# Nanobody substitutions against a DUF2202 domain-containing protein

The target, a DUF2202 domain-containing protein from Clostridiaceae: MYGAIRSKLDNDLTLEKMLIYAIEDEYLARTEYELALKSLGDEKPFNSIINSEVHHINWLKELLQKYNIPIPEDRSYEFLKMPSSLDEALEYGIHAEIENIEMYERFLSHSLPEDVQEVFKKLRDSSKGHLLVLKNRKEKI

The starting nanobody (VHH): QLQLVESGGGLVQAGGSMRLSCAASRNIARYYFGWHRQAPGKQRELVAKIGVYFTDYADSVKGRFTISRDNTKNTVYLQMNSLKVEDTAVYYCAAWEYRPGEDYWGQGTQVTVSS

The predicted pose of the binder on its target:
Amino acid sequence: MYGAIRSKLDNDLTLEKMLIYAIEDEYLARTEYELALKSLGDEKPFNSIINSEVHHINWLKELLQKYNIPIPEDRSYEFLKMPSSLDEALEYGIHAEIENIEMYERFLSHSLPEDVQEVFKKLRDSSKGHLLVLKNRKEKI
Amino acid sequence: QLQLVESGGGLVQAGGSMRLSCAASRNIARYYFGWHRQAPGKQRELVAKIGVYFTDYADSVKGRFTISRDNTKNTVYLQMNSLKVEDTAVYYCAAWEYRPGEDYWGQGTQVTVSS
Repeated sequence: MYGAIRSKLDNDLTLEKMLIYAIEDEYLARTEYELALKSLGDEKPFNSIINSEVHHINWLKELLQKYNIPIPEDRSYEFLKMPSSLDEALEYGIHAEIENIEMYERFLSHSLPEDVQEVFKKLRDSSKGHLLVLKNRKEKI
Repeated sequence: QLQLVESGGGLVQAGGSMRLSCAASRNIARYYFGWHRQAPGKQRELVAKIGVYFTDYADSVKGRFTISRDNTKNTVYLQMNSLKVEDTAVYYCAAWEYRPGEDYWGQGTQVTVSS
């Protein structure tokens, strides 16, 4: 279990755990879109979304460092399938962004330091944008 | 956790048809499924995949095989038409959730196509 799915099994969320689940899920997102690009080539919208995921990871690394939490190794490659078509890659992306949004909505219902709350809001809102772009691309198939 | 049981295999003449079933032990709405096959002395190969809104097929079976799902029965199907001797294999059902992509496998069902 890893990222957002792992967080669903945890009924005792702490700040440290939420930051770890968040960066794990952003690692998953980066690897997901990397696999889509590797399989399909320089395909929209994966080629633009992946750049956002790099920035998301960096924001979370800064928070982890600030709160003296070791930055976990990226193990996301253990949990993902290479997509074999645009349609499959889009469905994986849509599912991933939905799970990511739900995770942050749950985290934001907790008492959080202001800086963490602001980053989680930005990450949630970014994933909502990604979800819209992915759904729009899927409609053109 | 998730248990998969294949059924519907057996002996069939070339040119014939057969439908495989994969029964899941719980609700399948969140799962992706694949049918794989392994012929004697060969590596296991993907035959077909199905998600919520996509299906994909290996080139060797396109136009002949159809994957489908019935979420109300927690069952995935592989309709195999125009069968060839080279389709002879053990057919496996696999399932995974997206994130983490952990695989669940059935025990397999033998399909034998005679000339």

The site centered on a target helix carrying Asp87, Glu88, Glu91, Tyr92, His95 and Ala96, together with the preceding loop from Leu80 to Ser85. The nanobody's CDR2 lay against the acidic start of that helix, CDR1 met its middle, and CDR3 reached both helix and loop. Residues are numbered sequentially along each chain, without an antibody numbering scheme.

All structures and outcomes described here came from computation, and none was measured.

## Step 1: Tyr32 to Phe and Tyr98 to Phe

Two nanobody tyrosines lost their hydroxyls. Tyr32 in CDR1 had rested against target Glu91 and Tyr92, and Tyr98 in CDR3 against target His95 and Ala96. Predicted binding was stronger than for the starting design, and both substitutions were carried forward.

Phe32 kept the same partners, while Phe98 added target Ile5 and Tyr92. Elsewhere, nanobody Tyr53 gained a backbone hydrogen bond to target Lys138, and nanobody Arg99 lost its salt bridge to target Asp25. A less polar ring may have settled better at position 98, though this step alone could not separate the two substitutions.

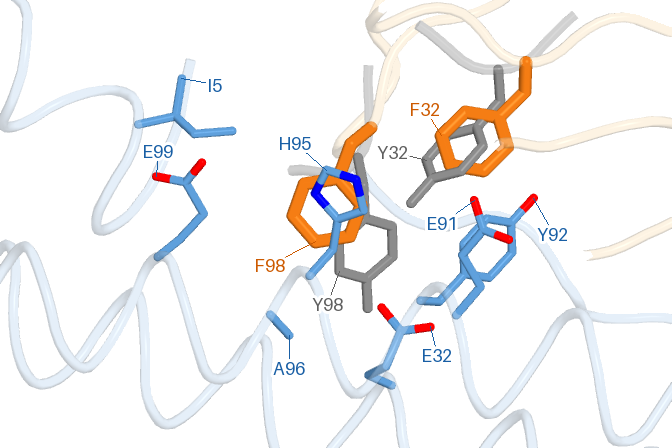
Tyr32 to Phe and Tyr98 to Phe, with old side chains in gray, new ones in orange, and target residues including Ile5, Glu91, Tyr92, His95 and Ala96 in blue. The close-ups each come from a single predicted structure, whose polar contacts are dashed; some don't hold up in repeat predictions, and the text doesn't count them.

## Step 2: Phe54 to Leu

Leucine replaced a CDR2 ring that had lain across target Asp87, Glu88 and Glu91, with a backbone hydrogen bond to Glu91. Predicted affinity fell sharply, and Phe54 stayed.

The variant could not be placed reliably on the target, so its contacts were unknown. A flat ring probably covered the carbon portions of these acidic side chains better than a smaller, branched group could.

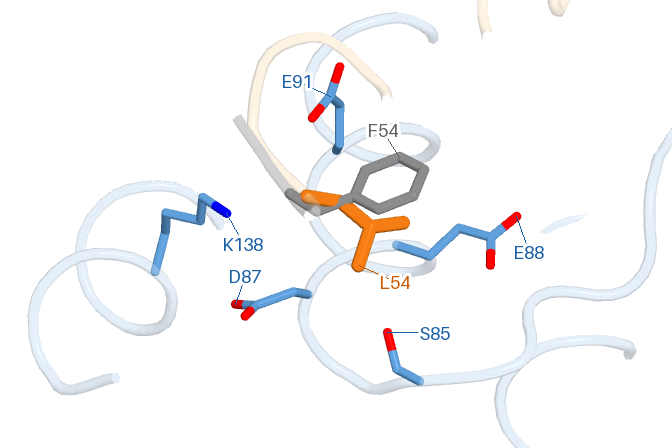
Phe54 to Leu, overlaid on the earlier design's pose, with target Asp87, Glu88 and Glu91.

## Step 3: Val52 to Glu

Val52 in CDR2, whose backbone had hydrogen-bonded to target Glu91, became glutamate. The substitution was computed to be favorable and joined the best design so far.

Glu52 kept the backbone bond and placed its negative charge near that of target Glu91. Such a pairing would ordinarily repel, so the contacts did not explain the gain.

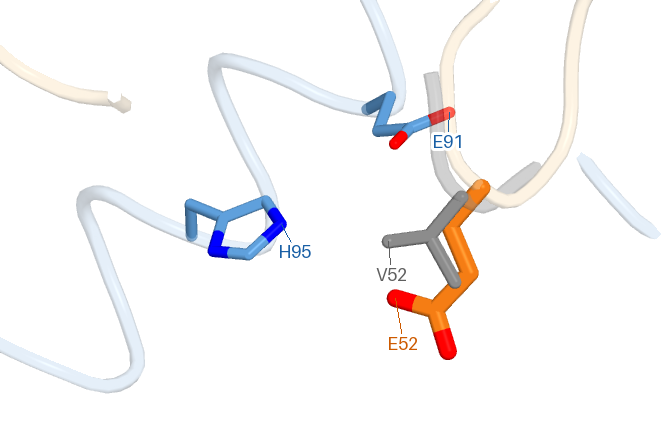
Val52 to Glu, beside target Glu91 and His95.

## Step 4: Asp56 to Lys

This substitution reversed a charge in CDR2, where Asp56 had hydrogen-bonded to target Ser84 and Ser85 while sitting near the similarly charged Glu88. Predicted affinity decreased, so Asp56 was retained.

Lys56 bonded only to the backbone of target Ser84. Nanobody Arg30 gained a salt bridge to target Glu99 but approached the positive target Lys8, and nanobody Pro100 lost contact with target Phe79. The short carboxylate's bonds to the serines were probably worth more than relief from the nearby negative charge.

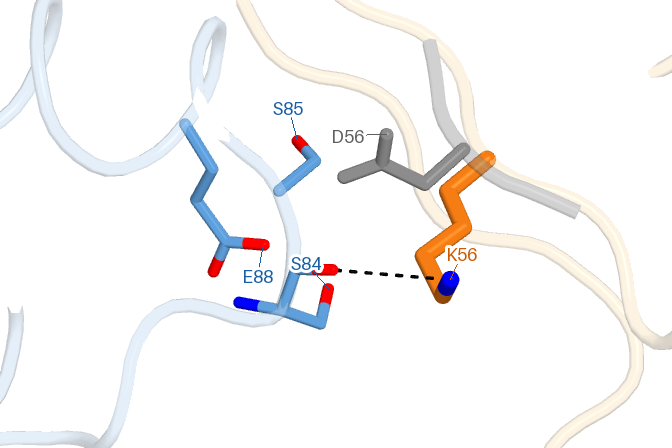
Asp56 to Lys, with target Ser84, Ser85 and Glu88.

## Step 5: Phe98 to Tyr

The hydroxyl was restored at nanobody position 98, where phenylalanine had been touching target Tyr92, His95 and Ala96. Predicted binding was weaker, and the design kept Phe98.

Tyr98 still met target His95 and Ala96 but exchanged Tyr92 for Glu99, and nanobody Arg30 again came near target Lys8. Tested alone, this position preferred phenylalanine, perhaps because accommodating the hydroxyl drew the ring away from target Tyr92.

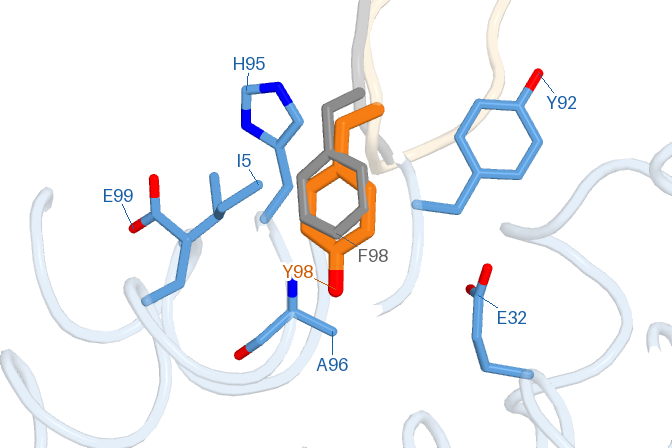
Phe98 to Tyr, among target Tyr92, His95, Ala96 and Glu99.

## Step 6: Phe54 to Tyr

A hydroxyl was added to the nanobody ring covering target Asp87, Glu88 and Glu91. This was computed to be unfavorable and was not kept.

Tyr54 preserved those contacts and added a hydrogen bond to target Glu88. That bond may not have repaid the cost of stripping water from the hydroxyl and carboxylate. The loss was smaller than with leucine, consistent with a preference for an aromatic ring.

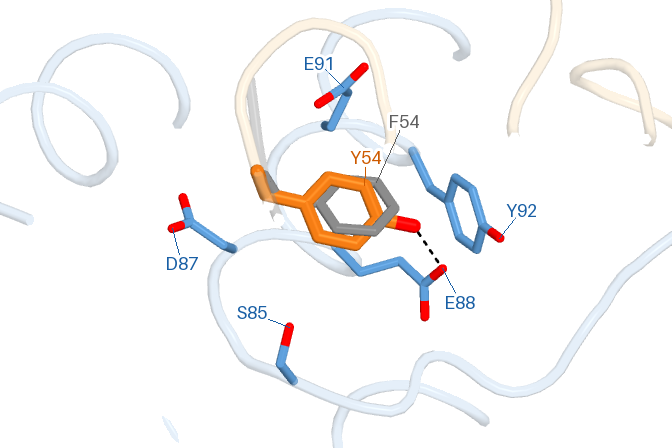
Phe54 to Tyr, against target Asp87, Glu88 and Glu91.

## Step 7: Glu52 to Asp and Trp96 to His

Two nanobody side chains were made smaller. Glu52 had sat close to target Glu91, bonding to it through the backbone, while Trp96 in CDR3 had leaned on target Lys81 and hydrogen-bonded to target Tyr92. Predicted affinity fell steeply, and neither substitution was adopted.

No dependable binding arrangement emerged. Aspartate may have held its charge awkwardly near target Glu91, and histidine offered less surface than tryptophan, but their shares of the loss could not be separated here.

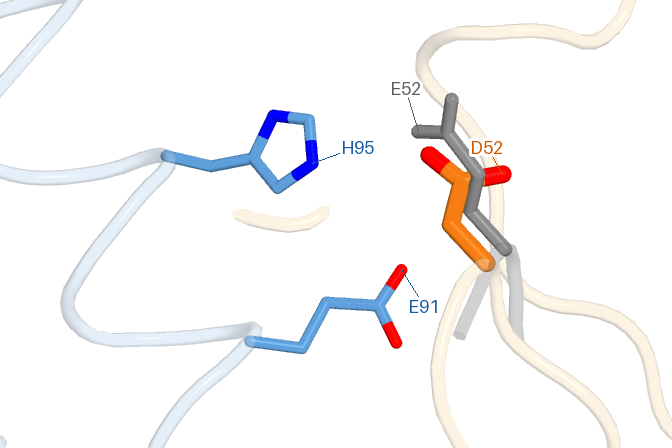
Glu52 to Asp, near target Glu91 and His95.

## Step 8: Pro100 to Ser

Serine replaced a CDR3 proline that had rested on target Phe79. Predicted affinity rose, and Ser100 was carried forward.

The serine only grazed Phe79. Nanobody Lys49 gained a hydrogen bond to the backbone of target Met82, and nanobody Arg99 traded contact with target Ile5 for Ala96. The hydrogen bonds from nanobody Tyr53 to target Lys138 and from nanobody Trp96 to target Tyr92 disappeared. Removing proline's backbone constraint may have let the interface settle differently, though these mixed changes gave no clear cause.

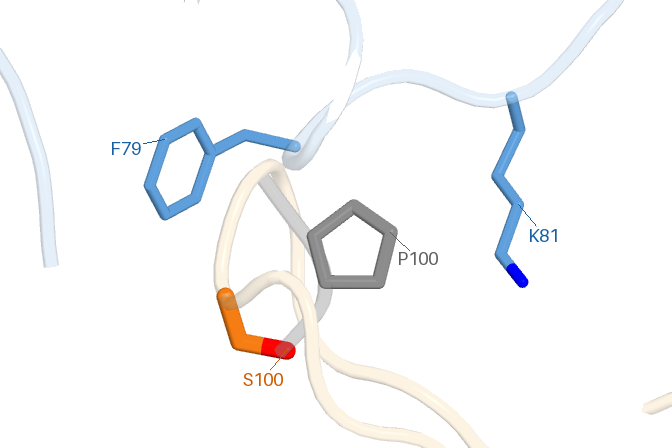
Pro100 to Ser, with target Phe79 and Lys81.

## Step 9: Asp56 to Glu and Ser100 to Tyr

Both nanobody positions received larger side chains. Asp56 had touched target Ser84 and hydrogen-bonded to Ser85, close to Glu88, while Ser100 had brushed target Phe79. The pair made predicted binding weaker and was set aside.

Glu56 bonded to both serines and remained near Glu88. Tyr100 contacted target Ile5 and Phe79, with a hydrogen bond between its backbone and that of Phe79. Nanobody Trp96 regained its bond to target Tyr92, but nanobody Lys49 lost its bond to target Met82. The added bulk may have disturbed the overall fit despite the new contacts.

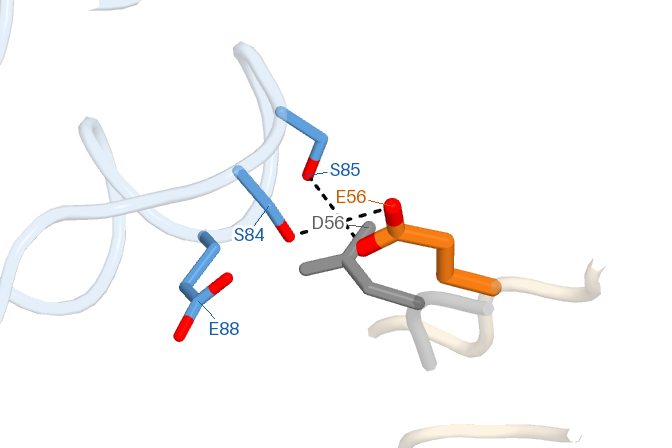
Asp56 to Glu, alongside target Ser84, Ser85 and Glu88.

## Step 10: Ala29 to Asp

Ala29 in CDR1, which had made no consistent contact with the target, became aspartate. Predicted affinity was essentially unchanged, and the best design so far kept alanine.

Asp29 found no lasting partner either, which suggested that this position lay outside the working interface.

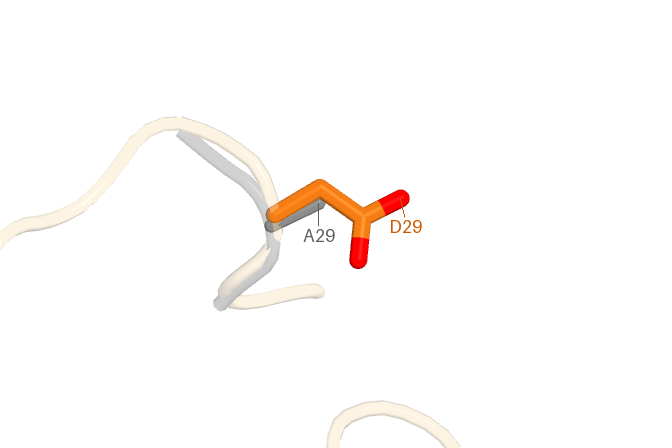
Ala29 to Asp, with no target residue near enough to be drawn.

## Step 11: Tyr53 to Ile and Trp96 to His

Nanobody Tyr53 had lain against target Glu91 and Lys138, with a backbone hydrogen bond to Glu91, and Trp96 had rested on target Lys81. Replacing them with isoleucine and histidine was computed to be unfavorable, so both stayed.

Ile53 kept the contacts and added a backbone bond to Lys138, while His96 stayed on Lys81 and bonded to target Tyr92. Nanobody Phe54 gained a backbone bond to Glu91, but Lys49 lost its bond to target Met82 and Arg30 approached target Lys8. The extra hydrogen bonds possibly failed to make up for lost aromatic surface.

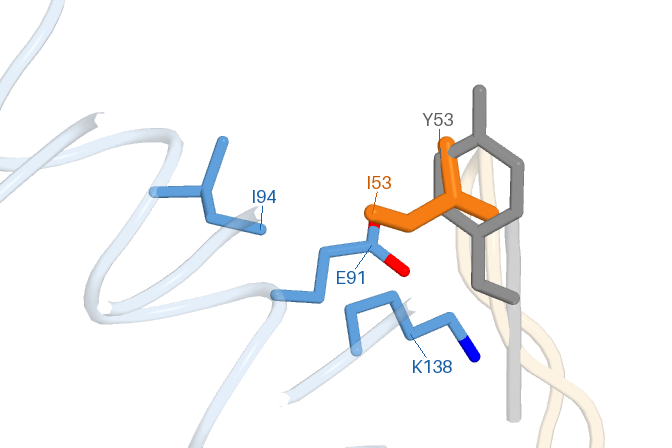
Tyr53 to Ile, with target Glu91, Ile94 and Lys138.

## Step 12: Phe54 to Met and Phe98 to Gly

Two nanobody rings were removed together: Phe54 from target Asp87, Glu88 and Glu91, and Phe98 from target Tyr92, His95 and Ala96. Predicted binding was far weaker, and the variant was dropped.

Met54 touched Asp87 and Glu88 but held Glu91 only through a backbone bond. Gly98 merely skimmed target Phe79, Leu80, Lys81 and Tyr92. Nanobody Lys49 and Asp56 lost their bonds to target Met82 and Ser85, respectively, while Arg30 formed salt bridges with target Glu99 and Glu102, near Lys8. Losing ring contact along the helix probably outweighed those bridges, though neither substitution was tested alone.

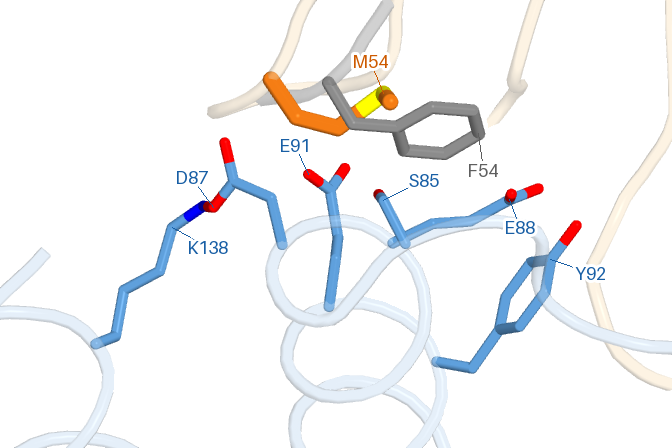
Phe54 to Met, facing target Asp87, Glu88 and Glu91.

## Step 13: Phe54 to Asn and Asp56 to Thr

Small, neutral polar residues went into CDR2. Phe54 had covered target Asp87, Glu88 and Glu91, and Asp56 had engaged target Ser84 and Ser85. Predicted affinity decreased greatly, leaving the best design so far as it was.

Asn54 touched Asp87 and hydrogen-bonded to target Glu91 and Lys138, while Thr56 scarcely reached the serines or Glu88. Neighboring Tyr53 lost its backbone bond to Glu91 and its contact with Lys138. Together, the substitutions appeared to loosen much of CDR2.

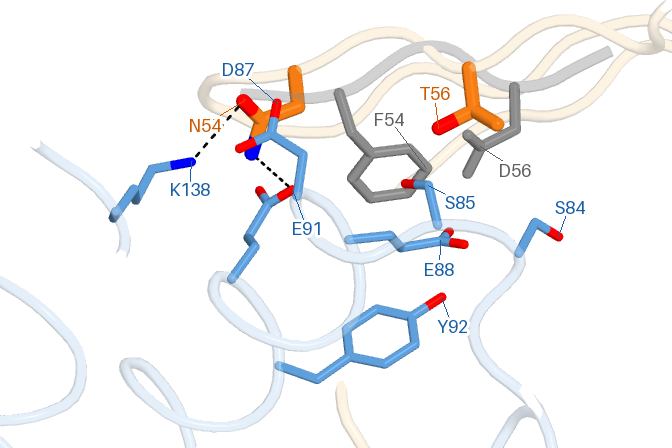
Phe54 to Asn and Asp56 to Thr, with target Ser84, Ser85, Asp87, Glu88, Glu91 and Lys138.

## Step 14: Trp96 to His

Nanobody Trp96, lying against target Lys81, was changed to histidine on its own. Predicted affinity fell, and tryptophan was retained.

His96 still touched Lys81, so no lost partner accounted for the result. The larger indole probably covered the lysine's chain more fully and interacted better with its positive charge. This substitution may therefore have contributed to the losses in steps 7 and 11.

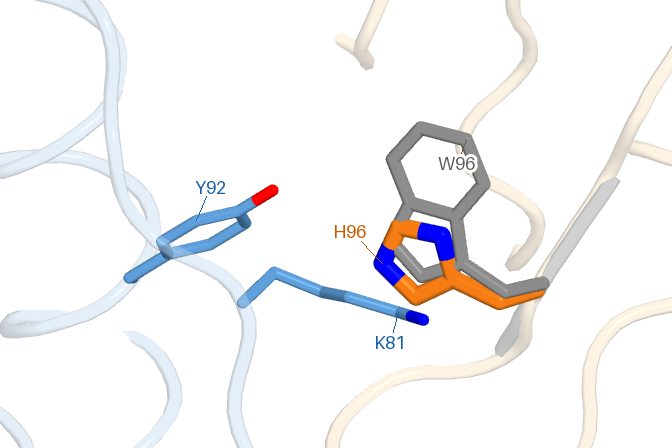
Trp96 to His, beside target Lys81 and Tyr92.

## Step 15: Phe32 to Lys and Asp56 to Lys

Two lysines were introduced opposite the acidic helix. Nanobody Phe32 had contacted target Glu91 and Tyr92, and Asp56 had met target Ser84 and Ser85 near Glu88. The combination was computed to be unfavorable and was discarded.

Lys32 formed a salt bridge with Glu91 and stayed against Tyr92. Lys56 made only glancing contact with Ser84, and nanobody Lys49 lost its bond to target Met82. Since Lys56 alone had lowered predicted affinity in step 4, it could have explained this result, leaving the effect of Lys32 unresolved.

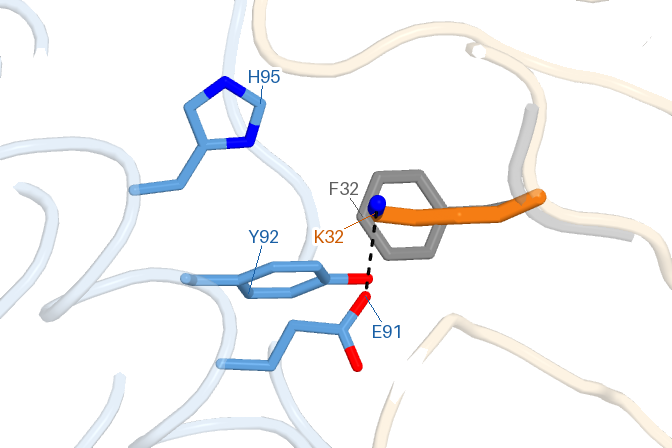
Phe32 to Lys, with target Glu91, Tyr92 and His95.

## Step 16: Gly101 to Ile

Isoleucine replaced a CDR3 glycine that had only lightly touched target Glu78 and Phe79. Predicted binding was weaker, so Gly101 remained.

Ile101 settled against Phe79, a contact that did not explain the loss. The loop may have needed a backbone shape that glycine adopts easily and a branched residue resists.

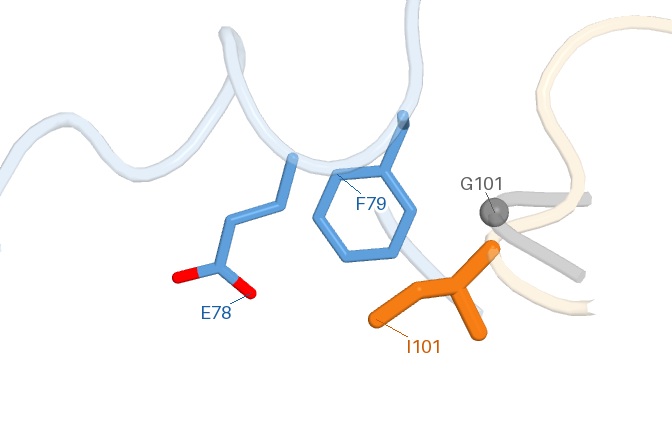
Gly101 to Ile, next to target Glu78 and Phe79.

## The final design

The best design overall came from step 8 and combined Tyr32 to Phe, Val52 to Glu, Tyr98 to Phe and Pro100 to Ser. Its predicted binding was far stronger than that of the start, and its interface was modelled with confidence.

Its sequence: QLQLVESGGGLVQAGGSMRLSCAASRNIARYFFGWHRQAPGKQRELVAKIGEYFTDYADSVKGRFTISRDNTKNTVYLQMNSLKVEDTAVYYCAAWEFRSGEDYWGQGTQVTVSS

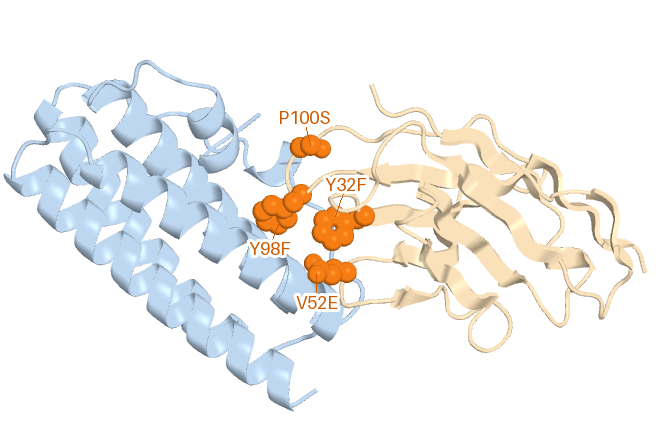
The whole final complex, with the target in pale blue, the nanobody in pale orange and side chains that differ from the start as orange spheres.

## What this target wants from a binder

The predictions favored aromatic rings along the target helix, despite its acidity. Nanobody Phe54 covered target Asp87, Glu88 and Glu91, and Phe98 covered target Tyr92, His95 and Ala96; both positions preferred phenylalanine to tyrosine. Nanobody Phe32 and Tyr53 added contact around target Glu91, although neither was tested alone. Against target Lys81, position 96 preferred tryptophan to histidine.

Charged nanobody residues completed the modelled interface. Asp56 engaged target Ser84 and Ser85, and every variant that replaced it fared worse. Salt bridges joined Lys49 to target Glu88, Arg99 to target Asp25 and Glu32, and Asp103 to target Lys81, though these nanobody positions were never varied. The predictions also favored glutamate over valine at 52, for unclear reasons, and the small residues serine and glycine at 100 and 101.

They disfavored shrinking the rings at 54 or 96, adding a hydroxyl at 54 or 98, placing lysine at 56, and putting a bulky isoleucine at 101. New hydrogen bonds and salt bridges did not rescue any variant that gave up an aromatic ring.